Engineer: The target is an effector-binding domain-containing protein from Bacillota.

Target sequence: MNYQCKIIDEKVTHHVLVIKRTTTIKEMPKVLSECYSRIKGYLNGINEIPVGAPFVAFHNNDVEKLEIEVGMTVRKKIKGHKDIMARDIPGGKKVSCVHVGTYEEIEPNHDTIRRWMEEHNYKPKGVSYEFYVDDPLETVEGEIQTKVVFPLEQEVQ

Starting minibinder: NRSRRLRLLLRLIRFFARRFAWIFWRSMRRKSRKGGEGEEEEEEEEEEIEELEEIFLLLLRAILR

Predicted structure:
């Protein structure tokens, strides 16, 4: 009845386009809509399509001043444009937590996962990625997946 | 309680972030597979965005009360 977390060692680097914003919870709908719309418009204008799943990167947990990156993964390295930034999500060791299903109250949350990492002596770099793997309009609710990824720092002795 | 309120706020964000992300992702995927639909598809997207924003604000108000 829970999410599953595991250590992975990703072999590939992911090319992404992101828009960085500082926001509040109240402003999240406007921020998300604007950022995804602008990335969509940019990619359409250069005849490119995204790959994988859309995501939000969280750089802190301050709900009054959330520092996020709204992003999409692309097949190849694409130059940025204005505040649409091109960067890579490097490979390497990460904690990956996947939840499948419809039980809203037991979906992975960042605090529970951070506590799990502390108990297992894993040290995150401080950014977390939330990938929205499945389209809720095209996926049976029992099969909807959310993937939360925490890149890890090198182990300290 | 404040800890419960914070958890509800974070779940609200996740729930709606998925829906917002997929509004635009879905249209990108459809354009790739077929030709663009243009005005009709964008009108449906705008309506979906407006509905989600209304629901989001209502739920946020309930959590913060």
């Amino acid at each position: 009845m829970n999410y599953q977390c595991k250590i992975i060692d990703e072999k590939v680097t992911h090319h992404v386009l992101v828009i960085k914003r500082t926001t509040t919870i109240k402003e999240m709908p406007k921020v998300l809509s604007e950022c995804y719309s602008r990335i969509k418009g940019y990619l359409n204008g250069i005849n490119e399509i995204p790959v994988g799943a859309p995501f939000v990167a969280f750089h802190n947990n301050d709900v009054e001043k959330l520092e996020i990156e709204v992003g999409m993964t692309v097949r190849k390295k694409i130059k940025g444009h204005k505040d649409i930034m091109a960067r890579d999500i490097p490979g390497g060791k990460k904690v990956s937590c996947v939840h499948v299903g419809t039980y809203e109250e037991i979906e992975p949350n960042h605090d529970t996962i951070r506590r799990w990492m502390e108990e297992h002596n894993y040290k995150p770099k401080g950014v977390s990625y939330e990938f929205y793997v499945d389209d809720p309009l095209e996926t049976v609710e029992g099969e909807i997946q959310t993937k939360v990824v925490f890149p890890l720092e090198q182990e300290v002795q | 309680n404040r800890s419960r309120r914070l958890r509800l706020l974070l779940r609200l964000i996740r729930f709606f972030a998925r829906r917002f992300a997929w509004i635009f992702w879905r249209s990108m995927r459809r354009k790739s597979r077929k030709g663009g639909e243009g005005e009709e598809e964008e009108e449906e997207e705008e309506e979906e965005i407006e509905e989600l924003e209304e629901i989001f604000l209502l739920l946020l108000r309930a959590i913060l009360r």

Analyst: Every structure and outcome here is predicted; none is measured.

Engineer: What does R19D/K31I do to the binder?

Analyst: Predicted affinity is about the same, so the starting design remains the current lead. In helix 1, D19 loses most of arginine's contact with target P136, while loop residue I31 gains contact with target N44.

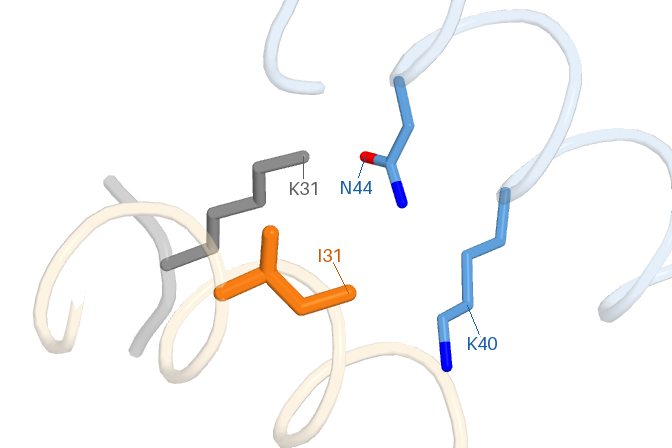
K31I near target K40 and N44, with the old side chain gray, the new one orange and target residues blue. Only one of the repeated predictions is pictured each time, with dashes for its possible hydrogen bonds; only those that persist from model to model count as bonds in the text.

Engineer: And K31R?

Analyst: The predicted effect is neutral, and the mutation is not kept. Arginine hydrogen-bonds to target N44 where lysine has no steady partner, but the bond may merely replace one to water.

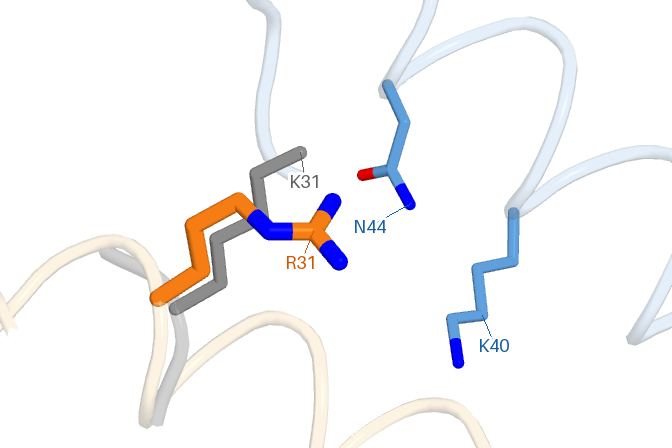
K31R near target K40 and N44.

Engineer: What about L6R/F20H/I49F?

Analyst: The modelled interaction gets weaker, so the current lead stands. The original residues touch target V63, P29/L32 and S33, respectively. Making two hydrophobic contacts more polar may hurt, but the mutant cannot be placed reliably, and no mutation can be singled out.

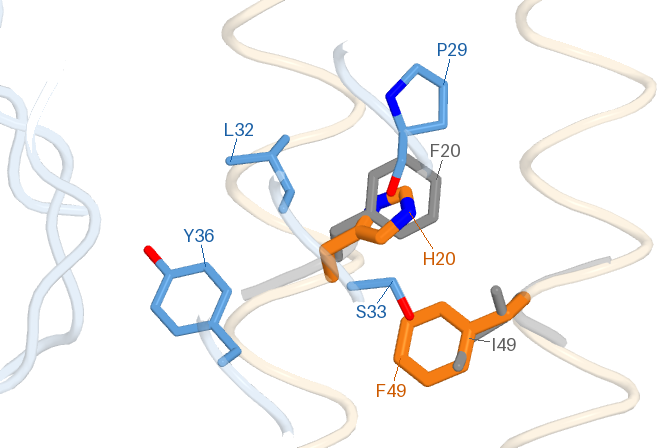
F20H/I49F with target P29, L32, S33 and Y36.

Engineer: How does F24L/K31H fare?

Analyst: It is predicted to destabilize the complex and is dropped. Binder F24 lies along a target helix at S33, Y36, S37 and K40. Leucine may cover that surface less well, though the new binding geometry is uncertain and K31H could contribute.

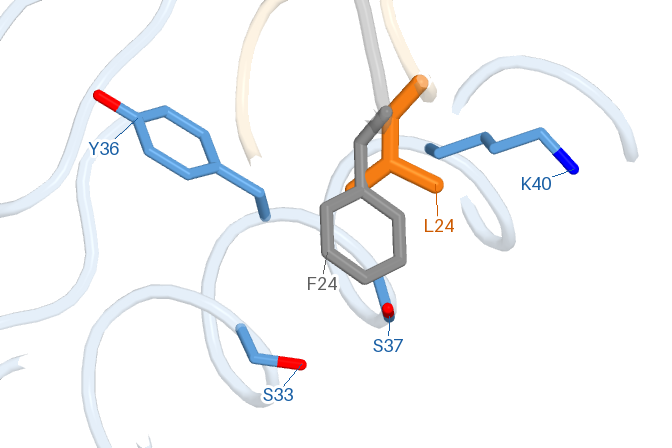
F24L with target S33, Y36, S37 and K40.

Engineer: What happens with F15E?

Analyst: Predicted affinity is higher, making this the current lead. Phenylalanine has no steady target contact, and glutamate only grazes target Y103, while binder R11 gains a hydrogen bond to that tyrosine's backbone. The benefit may therefore be indirect.

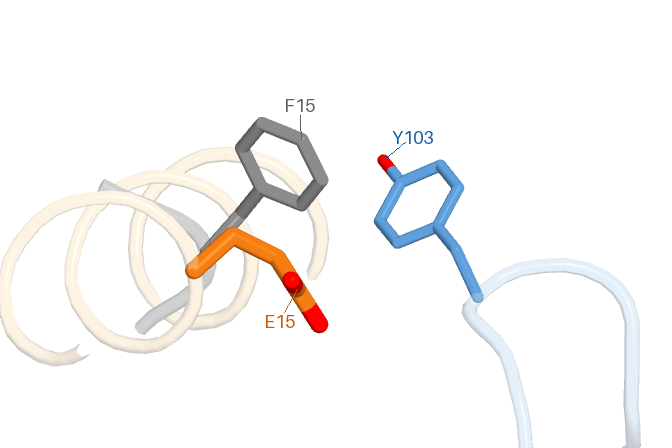
F15E beside target Y103.

Engineer: And W25N/F56D on that background?

Analyst: The predicted effect is strongly negative, and neither is kept. Binder W25 covers target P50 through P54 and M72, while F56, in helix 2, rests on target I25 and P29. Short polar replacements plausibly leave those patches uncovered, but there is no trustworthy model of the new interface.

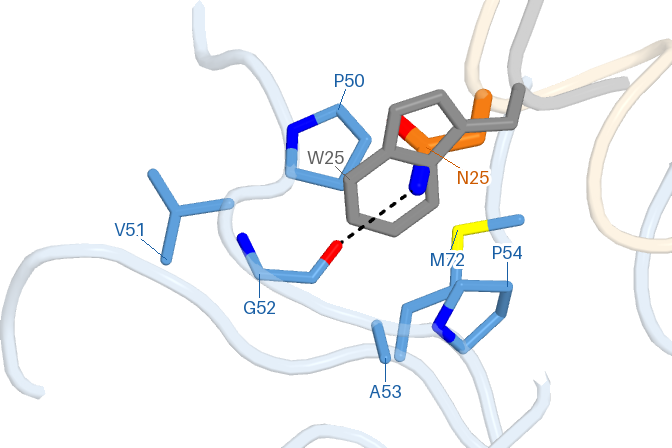
W25N with target P50 through P54 and M72.

Engineer: What does R18H do?

Analyst: The modelled interaction gets stronger, and this design becomes the current lead. Histidine preserves arginine's contacts with target Y132 and P136 and its hydrogen bond to T146. It gives up target I144 and Q145 but adds hydrogen bonds to Y103 and the D134 backbone. A compact polar ring seems to suit this site.

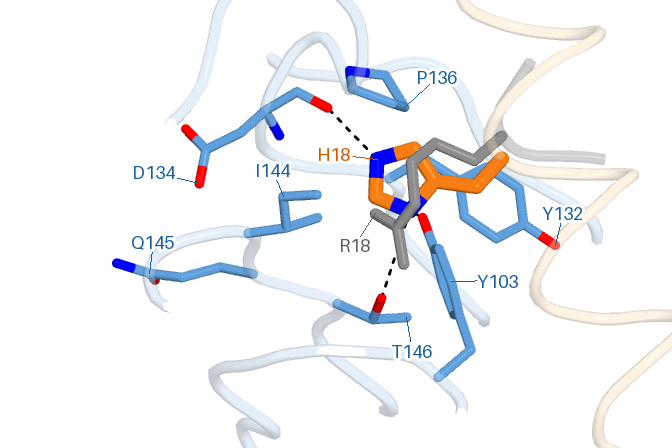
R18H among target Y103, Y132, D134, P136 and T146.

Engineer: How about R11A/W25R?

Analyst: The pair is predicted to stabilize the complex, and both carry forward. A11 sheds most of arginine's target contact. R25 covers less than tryptophan but hydrogen-bonds to the target backbone at P50 and G52, and binder R29 gains salt bridges to target D135 and E138. Arginine may offer reach that asparagine lacks, though neither design isolates position 25.

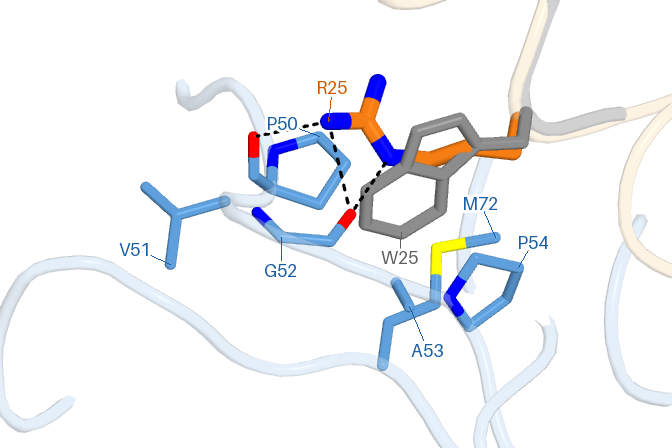
W25R with target P50 through P54 and M72.

Engineer: What comes of E15G/R19A?

Analyst: Predicted affinity is far lower, so the current lead stays. G15 loses contact with target Y103, as does binder H18's packing, and A19 scarcely reaches target P136. Glycine may also loosen helix 1, but the two mutations' effects cannot be separated.

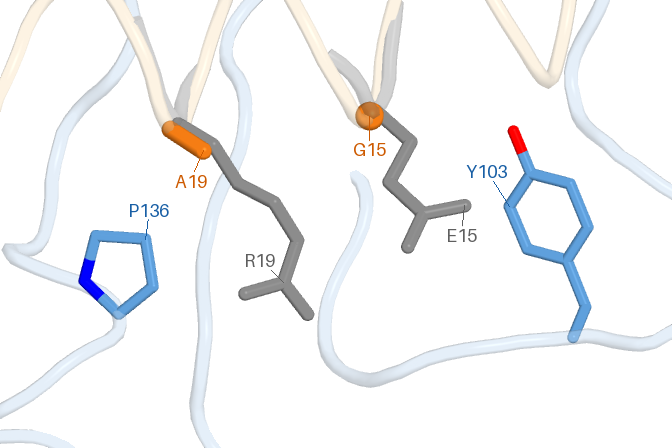
E15G/R19A with target Y103 and P136.

Engineer: And R29Q, in the binder's loop?

Analyst: The modelled interaction hardly changes, and arginine stays. Glutamine loses the salt bridges to target D135 and E138, suggesting they add little net stability.

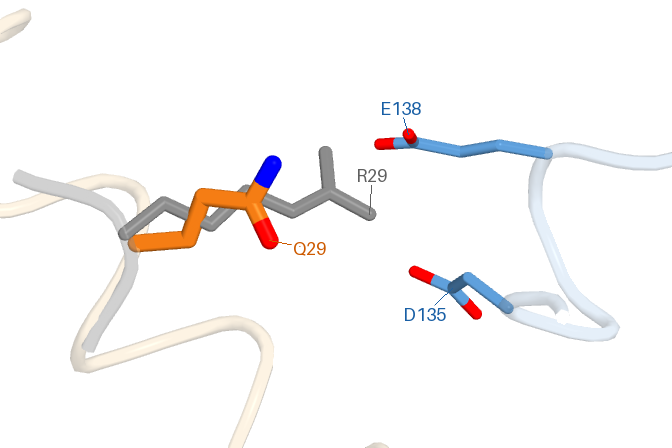
R29Q near target D135 and E138.

Engineer: What about F24Y?

Analyst: Its predicted effect is negative, so it is set aside. Tyrosine adds a hydrogen bond to the backbone of target S33 but loses contact with K40, and binder R26 no longer packs against target D135. The new bond may not repay the lost packing.

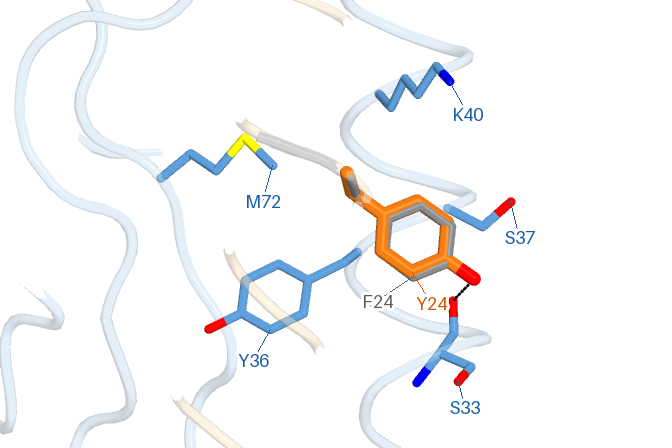
F24Y with target S33, Y36, S37 and K40.

Engineer: How does R29L compare with the current lead?

Analyst: Predicted affinity is similar, and leucine is not adopted. Like glutamine, it forfeits the bridges to target D135 and E138, further evidence that they are dispensable.

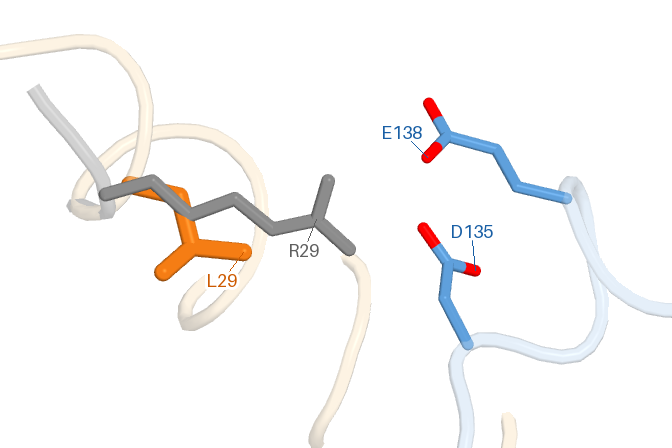
R29L near target D135 and E138.

Engineer: What does A21G do?

Analyst: The complex is predicted to be about as stable, and alanine remains. Glycine largely loses contact with target Y36 and P54. New contacts from binder A17 to target L32 and binder F20 to target S33 may compensate.

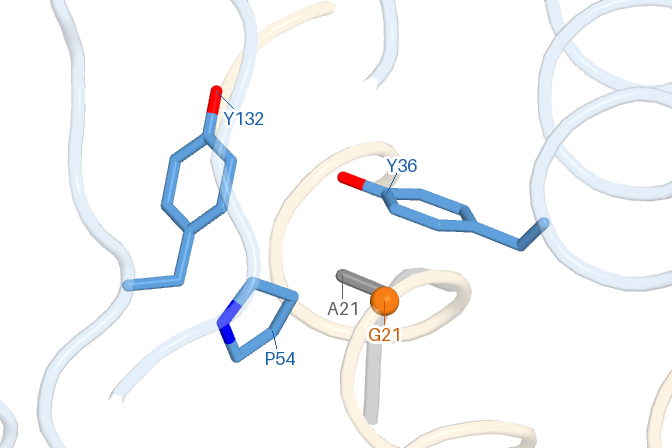
A21G with target Y36, P54 and Y132.

Engineer: And E42D, in helix 2?

Analyst: The predicted effect is negligible, leaving the current lead in place. The charge is conserved, and neither side chain steadily touches the target.

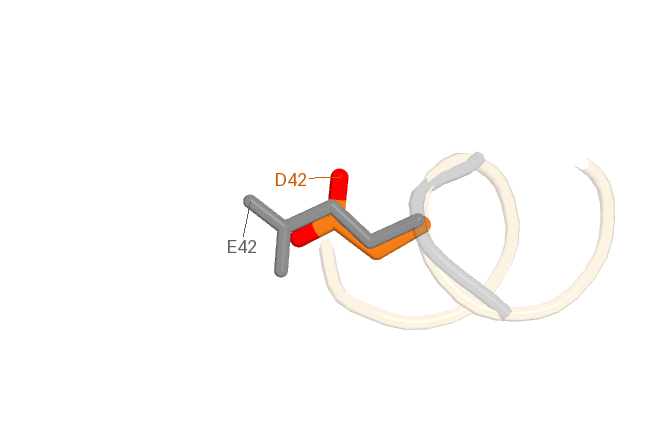
E42D, with no target residue close enough to draw.

Engineer: What happens with R14Y?

Analyst: It is predicted to destabilize the complex, so arginine stays. Tyrosine reaches target F58 and hydrogen-bonds to H110, but loses the salt bridge to E130 and contacts with I106 and T146. A positive charge beside E130 probably matters more than the added aromatic contact.

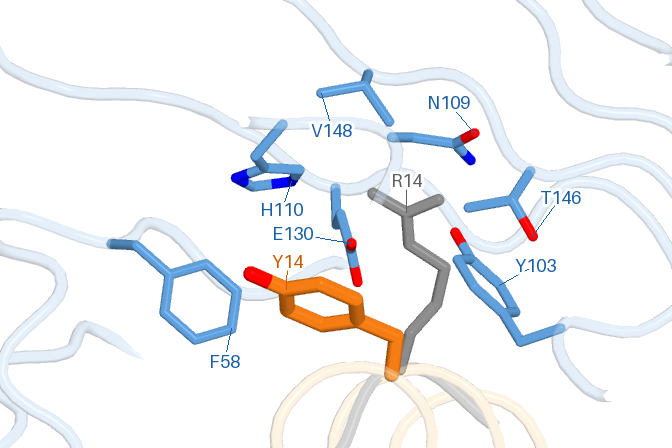
R14Y among target F58, Y103, H110, E130 and T146.

Engineer: What about F16L/F20I/F24Y?

Analyst: The modelled interaction gets stronger, and all three join the current lead. Binder F16 has no steady contact, whereas L16 settles against target M28, P29 and L32. I20 keeps target P29 and L32 and adds S33. Y24 now retains target K40, which also gains a salt bridge from binder E41. Since F24Y alone is unfavorable, the gain probably comes from one or both aliphatic replacements, or from how the three fit together.

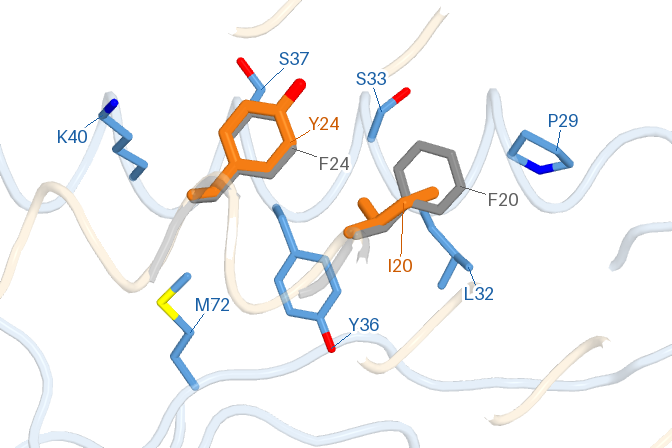
F20I/F24Y with target P29, L32, S33, Y36, S37 and K40.

Engineer: Which design is best overall?

Analyst: This last one, carrying R11A/F15E/F16L/R18H/F20I/F24Y/W25R. Its predicted affinity is far higher than the starting design's.

Final sequence: NRSRRLRLLLALIRELAHRIAWIYRRSMRRKSRKGGEGEEEEEEEEEEIEELEEIFLLLLRAILR

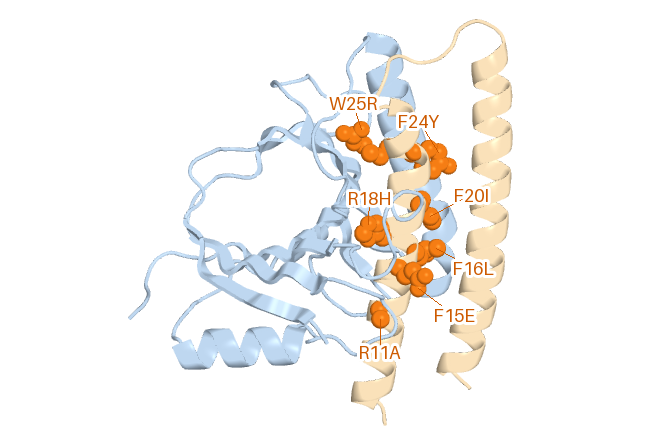
The final complex, with the target pale blue, the binder pale orange and side chains that differ from the start as orange spheres.

Engineer: What does this target want from a binder?

Analyst: The predictions favor an interface carried mainly by binder helix 1. Along the target helix from I25 to K40, they favor largely hydrophobic side chains: binder L16, I20 and Y24 as a set, supported by L9, I13 and helix 2's F56 and L60. Acidic binder residues 41 and 45 pair with target K40.

Elsewhere they favor well-placed polar groups: arginine at 14 for target E130, glutamate at 15 near target Y103, and histidine at 18 for target Y103, T146 and the D134 backbone. Position 25 appears to suit a long side chain against the target's P50 loop, with arginine favored alongside R11A. Binder W22 spans target P54 and D134 through P136, though no mutation probes its importance.

The predictions disfavor tyrosine at 14, F24Y alone, and the combinations that put short polar residues at 25 and 56, make 6 and 20 more polar, or strip the side chains from 15 and 19. Single changes at 21, 29, 31 and 42 matter little, so an extra hydrogen bond or salt bridge need not raise predicted affinity.